# A minibinder against acetylglutamate kinase, mutation by mutation

The starting design is an 89-residue minibinder that rests mainly on helices of acetylglutamate kinase from Pseudomonadota. All structures here are computed, and every effect on binding is a prediction drawn from them rather than a measurement.

Target sequence: MSITRNQAHNIASVLSEGLPYIQRFYGKTIVIKYGGAVMSRMPLKNGFARDIALMKLVGMNPVIIHGGGPQIGKELRKYGLKSKFVSGFRVTNKKTMKVVKRVLGKEVNGELVGLIKKYGAKSISTTNLNKLIIKASKLKTEDEVDLGLVGRVNSVKKEEIKKIINKGLIPVIPPLGYNRLGECLNINADLVAGKVASSLKSEKLILLTDVEGIKDKNNDLLSRITLKQASKLISSGIVLDGMKPKLESCLQAINSGVKSCHIIDGRLPHAVLLEVLTDEGVGTLISSE

Starting binder: MRFEIDLSAYPPANSPERKPLVQKAFSYLDELLARTKGMSIEERLEAIERELERIDESNEEEAFIARYLKALYFLLERALEFRRSSSRR

A model of the two together, with the target as the first chain:
Amino acid sequence: MSITRNQAHNIASVLSEGLPYIQRFYGKTIVIKYGGAVMSRMPLKNGFARDIALMKLVGMNPVIIHGGGPQIGKELRKYGLKSKFVSGFRVTNKKTMKVVKRVLGKEVNGELVGLIKKYGAKSISTTNLNKLIIKASKLKTEDEVDLGLVGRVNSVKKEEIKKIINKGLIPVIPPLGYNRLGECLNINADLVAGKVASSLKSEKLILLTDVEGIKDKNNDLLSRITLKQASKLISSGIVLDGMKPKLESCLQAINSGVKSCHIIDGRLPHAVLLEVLTDEGVGTLISSE
Amino acid sequence: MRFEIDLSAYPPANSPERKPLVQKAFSYLDELLARTKGMSIEERLEAIERELERIDESNEEEAFIARYLKALYFLLERALEFRRSSSRR
């Protein structure tokens, strides 16, 4: 259990009045990055998929990007391949990329598509469409360290995503992009989610994580922060490691027209619904103002 | 009485030609929530069940109303789950 007795009571009360939020977000696109501990626990996976199906039922347009770092690591160990990390990136040679493609593009992606179908909604894997959707180039560090087939997003072809949405399907997008040479590149899922949200000008970008949200220097949860506050948290070193690319993705998205970004605890049951269907939310809201 | 939701039985709600049906369903649910104001979560669930019993889903307008009634039902069930967690020690 990761919520207080008082929080649980307040959440129950607010969920019972969810209809105005359904009305407000009808027809809106909500980009969600699915990752972290929610992917390792079947009850949380089922709850997430059921909530996504509900959002689609009521006329919202969820678009899902997923991670899979731990799943890649587990599969690489089966082949006796050790991972080298530079600045938080998995160095990805051609051998590693074959595993990355299968784990992200087929196994993790296919499981989520199957879970959404279990709850009666229709989704589509974009694994075979990402060559058209996610244009990428190899990521270069300032120190010019060769990361191999690790990429950054150059552009997202939003019209291909919109076609899927208009057919009543939920896009499920692995964090894989393609360069001009046709090479598949492994991309940080938080950055892919940010670029997809930016391209779609989505109402919300929601990033699921393993922690409650962003905390200040006194370890207190920051429920709402502005772009300026977020930039200062990064430059001052308060926001580090895996949270830094998440917050950077949020800053980039809001600057590109996304209405709000949300960093929420994926360990909390129904976290996405709570963030969409209440004013209070359960994590950190980032907005221009 | 539990209602099984099969989302594949419902066409996409956000197409332009279906917007009037969605607006009618929203108005219906607004009226239901207004006349159940102050009721417990359990009493609202029972009210929704009674509404669903009267609905003919072969009628397209009533099918859309049922769709949103079932969505509200599932939200209220989630609210009960959280309330039950708050009553544990």

The binder's opening loop lies over target L57 and reaches Y26. Its first helix meets target L19, I22, Q23 and Y26, its second forms a salt bridge with target E17, and its third runs from target V58 to the region around I11. Every mutation is in the binder and is made on the current lead, the best design so far.

## The opening loop and the far end of the third helix

Binder Y10 rests against target L57. Is a design with Y10→E predicted to be at least as good as the start?

No, it falls far short, and no reliable bound arrangement emerges. A likely reason is that charged glutamate is a poor substitute for an aromatic ring against leucine.

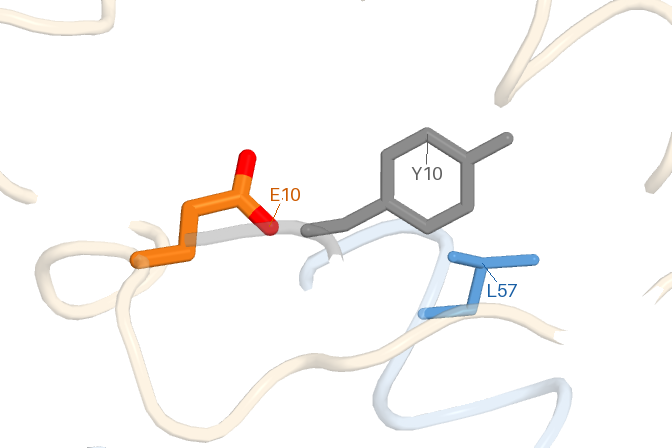
Y10→E is overlaid on the earlier pose near target L57, with the old side chain gray, the new one orange and the target blue. Dashes in these pictures mark polar contacts in a single prediction; only those that persist from model to model count as bonds in the text.

The backbone of binder A13 hydrogen-bonds to target Y26. Is the binder expected to bind better with A13→L?

No, worse. Leucine keeps the bond and adds contact with target Y26 and G59, but neighboring binder N14 loses its contact with the former and its hydrogen bond to the latter. The bulkier residue may unsettle the loop.

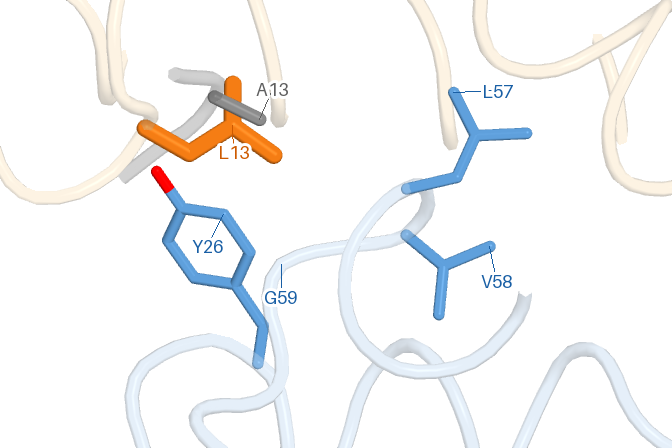
A13→L is shown with target Y26, L57, V58 and G59.

Binder A13 bonds to target Y26, binder L29 touches target L19, and binder F82 spreads over target I3, I11, A12, L15, P269 and H270. Do A13→P, L29→V and F82→V improve the fit?

Yes, predicted binding improves, and this design becomes the current lead. Binder P13 keeps the backbone bond and touches target Y26 and G59, binder V29 still reaches target L19, and binder V82 settles on target A8 and I11. Leucine at binder position 13 makes the same contacts as proline, so any benefit there may come from stiffening the loop. No mutation can be credited alone.

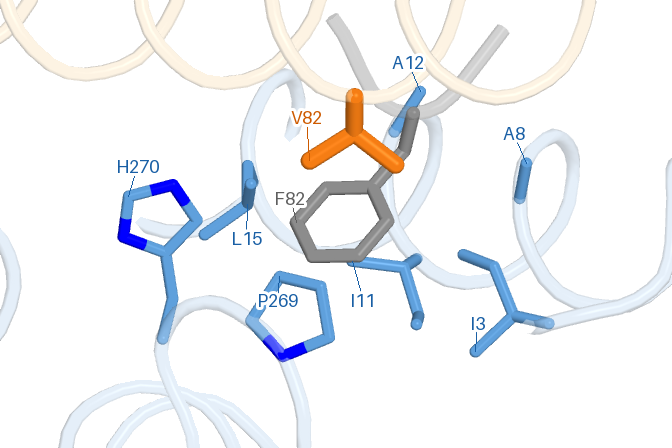
F82→V is shown among target I3, A8, I11, A12, L15, P269 and H270.

Binder S87 has no lasting contact with the target. Does S87→E raise predicted binding?

It doesn't; binding is essentially flat. Glutamate finds no steady partner either, which probably explains the indifference, and serine stays.

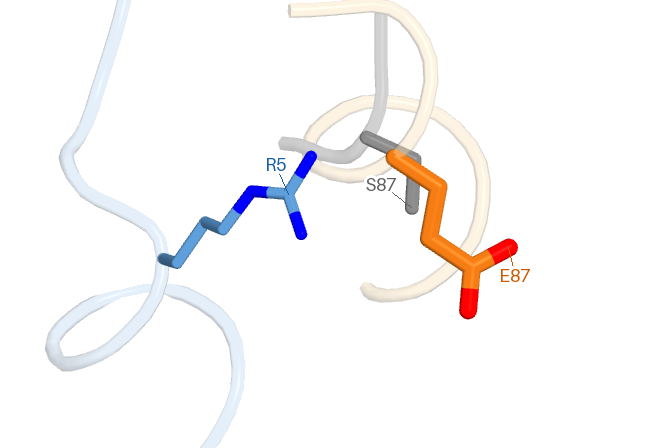
S87→E is shown with target R5.

Binder V82 sits against target A8 and I11. Does a design with V82→T at least match the current lead?

No, it is predicted to fall far short, and it cannot be placed on the target with confidence. Threonine is about valine's size but trades a methyl for a hydroxyl, suggesting that this patch needs a nonpolar partner.

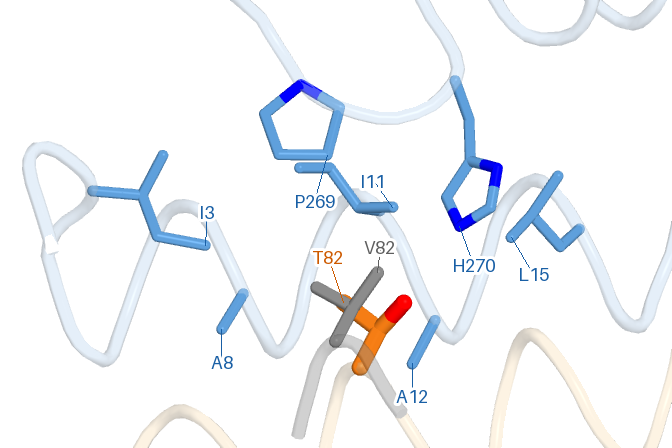
V82→T is shown with target A8, I11 and surrounding residues.

## Around target R50, L57 and Y26

In the current lead, binder L7 touches target K56, L57 and A121 and shares a backbone hydrogen bond with target G120. Binder D30 has no steady partner. Binder R78 lies against target H270 and R50, bonding to the latter's backbone, and forms a salt bridge with target D51. Is binding expected to be better with L7→V, D30→A and R78→M?

Yes, better, and all three are carried forward. Binder V7 keeps the same contacts, binder A30 grazes target L19, and binder M78 still lies against target R50 and H270. The bridge to target D51 is gone, while target R50 switches its salt bridge from binder E81 to E77. Removing a positive charge beside that arginine plausibly helps, though the effect is not isolated.

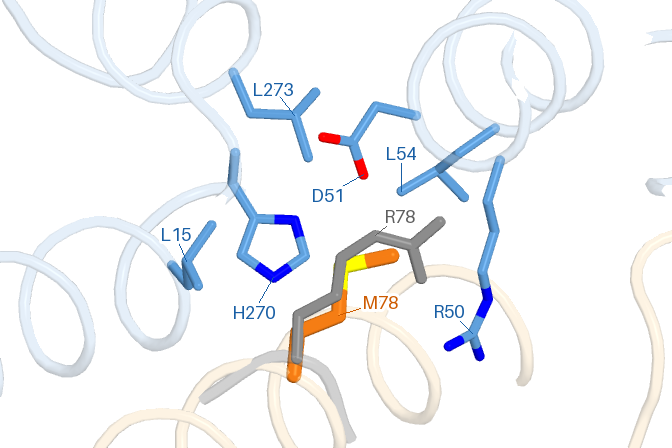
R78→M is shown with nearby target residues, including R50, D51 and H270.

Binder F74 covers target L54 and L57. Does F74→I make the surfaces more complementary?

No, predicted binding worsens. Isoleucine retains target L54 but loses L57, probably because it lacks the ring's reach. A regained salt bridge between binder R44 and target E17 is not enough to compensate.

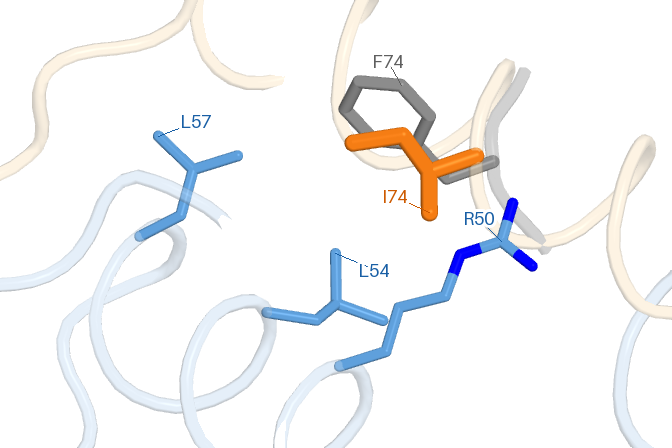
F74→I is shown with target R50, L54 and L57.

Binder N14 touches target G59 and hydrogen-bonds to its backbone, binder V22 meets target Y26, and binder L76 rests on target S16. Do N14→L, V22→A and L76→R raise predicted binding?

They don't; they lower it sharply. Binder L14 touches target Y26 and G59 without the hydrogen bond, binder A22 still meets target Y26, and binder R76 adds a bond to the backbone of target S16. Elsewhere, binder Y68 loses its bond to target V58, and binder E77 its bridge to target R50. The lost polar links may explain the drop, but the blame cannot be divided among the mutations.

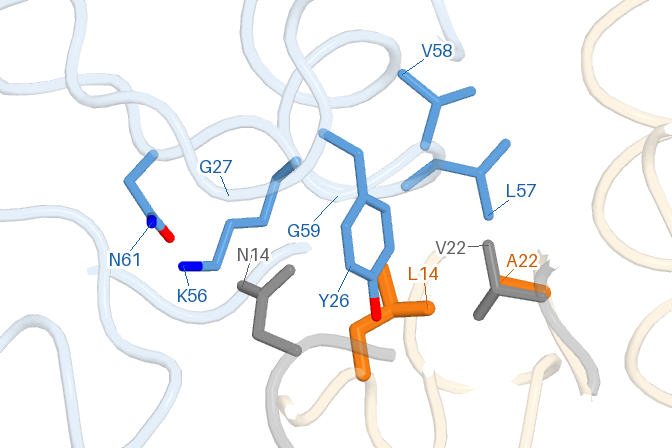
N14→L and V22→A are shown with target Y26, G59, N61 and their neighbors.

## The target surface from S16 to Y26

Binder L72 only brushes target S16. Is a design with L72→M predicted to be as good as the current lead?

Yes, it surpasses the lead and takes its place. Methionine lies against target L19, and binder R44 regains its bridge to target E17. The longer, flexible side chain seems to reach a hydrophobic surface that leucine misses.

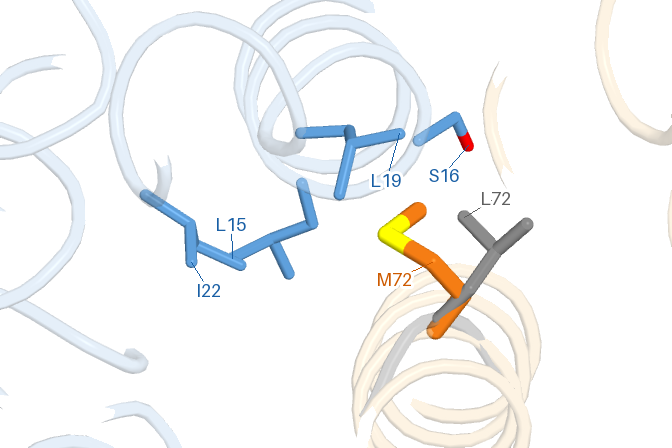
L72→M is shown with target L15, S16, L19 and I22.

Binder F26 spans target L19, I22, Q23 and Y26. Does the modeled binder hold the target better with F26→L?

No, about the same, so phenylalanine stays. Leucine keeps only target L19 and Q23, and the salt bridge from binder R44 drops out. A smaller hydrophobic side chain apparently suffices.

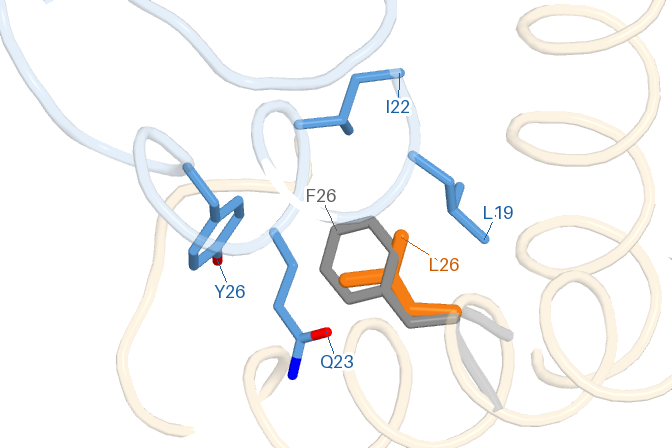
F26→L is shown with target L19, I22, Q23 and Y26.

Binder L33 leans on target L19. Does L33→S improve the fit?

No, predicted binding is about unchanged, and leucine stays. Serine hardly reaches target L19, while binder R44 gains a bond to the backbone of target S16. Binder F26, V29 and M72 may already cover that leucine well enough.

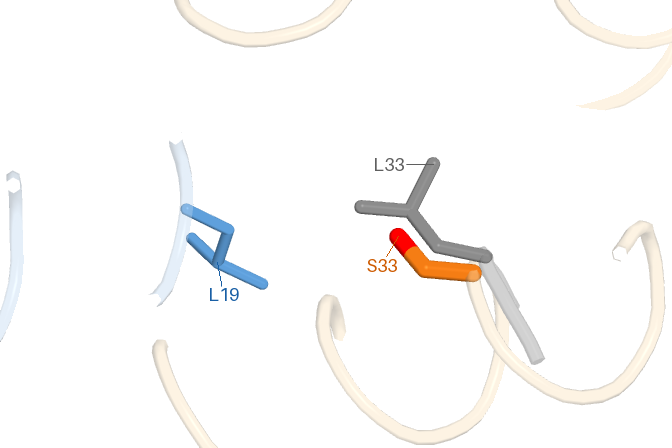
L33→S is shown with target L19.

Binder V22 touches target Y26, binder F26 covers target L19, I22, Q23 and Y26, and binder R83 skims target A8. Do V22→E, F26→M and R83→G raise predicted binding?

They don't; they lower it greatly. Binder E22 still meets target Y26, binder M26 keeps only target Q23, and binder G83 just reaches target A12. Binder I5 and F74 also lose target L54 and L57, respectively. Thinner hydrophobic contact, a charge against an aromatic ring and a helix-loosening glycine could each contribute.

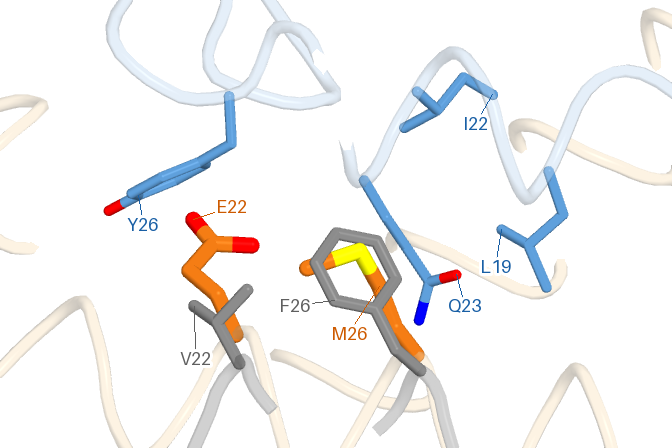
F26→M and V22→E are shown with target L19, I22, Q23 and Y26.

## Along the third helix and the neighboring loop

Binder R67 lies against target L57 and hydrogen-bonds to its backbone. Does a design with R67→L measure up to the current lead?

Yes, it is predicted to surpass it, and the mutation is kept. Leucine gives up the bond but touches both target L57 and V58, while binder N14 regains contact with target Y26. This greasy patch appears to suit a compact nonpolar residue better than a charged one.

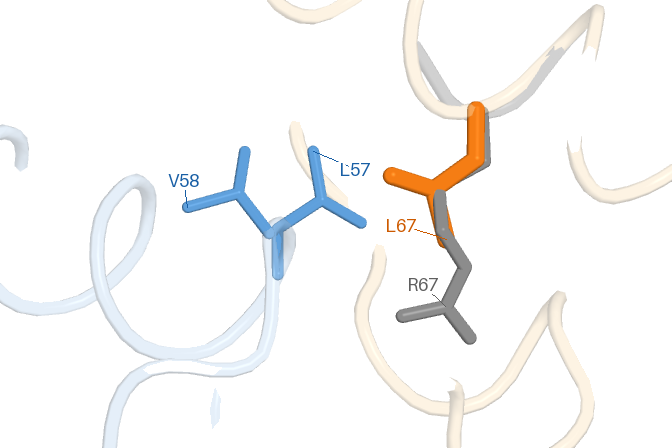
R67→L is shown with target L57 and V58.

Binder R44 pairs with target E17, binder L67 covers target L57 and V58, and binder A79 sits against target A12. Is binding expected to be better with R44→Q, L67→F and A79→I?

No, far worse, with no dependable pose from which to read contacts. Glutamine cannot form the salt bridge, and either larger side chain could crowd the interface, but the cause remains uncertain.

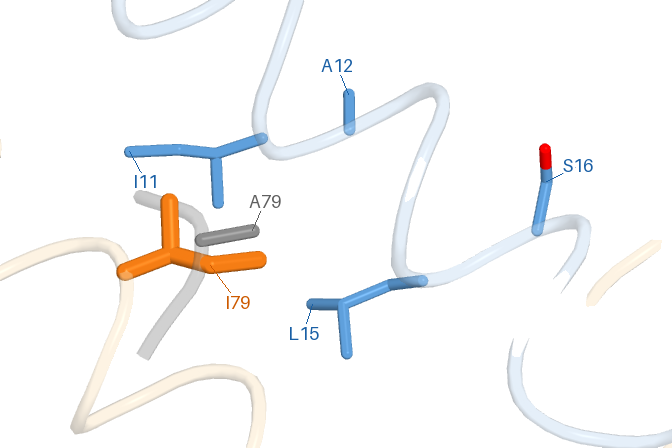
A79→I is shown with target I11, A12, L15 and S16.

Binder D6 grazes target L57 and G120, binder S8 now has no steady contact, and binder K19 brushes target Y26. Do D6→N, S8→A and K19→R improve complementarity?

No, predicted binding is about unchanged, and the current lead stands. Binder N6 and A8 make only glancing contact, while binder R19 settles against target Y26 and binder I5 gains target R50. The mutated positions may be too peripheral to matter much.

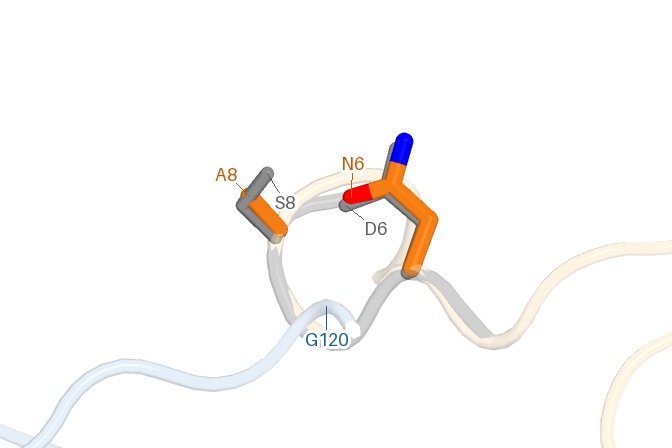
D6→N and S8→A are shown with target G120.

## The interface as a whole

The best design carries L7→V, A13→P, L29→V, D30→A, R67→L, L72→M, R78→M and F82→V. It is predicted to bind far better than the start, and its interface is modeled with confidence.

Final binder: MRFEIDVSAYPPPNSPERKPLVQKAFSYVAELLARTKGMSIEERLEAIERELERIDESNEEEAFIALYLKAMYFLLEMALEVRRSSSRR

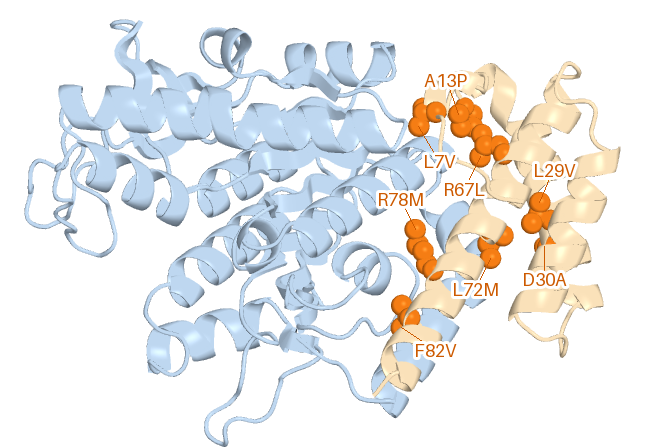
The final complex shows the target in pale blue and the binder in pale orange, with side chains that differ from the start as orange spheres.

The predictions favor a largely hydrophobic binding face. Binder I5, V7, Y10, L67, Y68, F74 and L75 cover the target patch around L54, L57 and V58, while binder F26, V29 and M72 gather around target L19. In the binder, single mutations give the clearest support to leucine at 67, methionine at 72, the aromatic residues at 10 and 74, and a nonpolar side chain at 82.

The favored design also keeps hydrogen bonds from binder N14 to target G59 and N61 and from binder Y68 to target V58. It places neutral M78 and acidic E77 of the binder beside target R50. None of these binder residues is tested alone.

The predictions tolerate leucine at binder position 26, serine at 33 and glutamate at 87. They disfavor glutamate at 10, leucine at 13, isoleucine at 74 and threonine at 82. Less certainly, since these changes come in groups, they argue against losing the asparagine at 14, placing a charge at 22, or adding bulk beyond leucine at 67 and alanine at 79.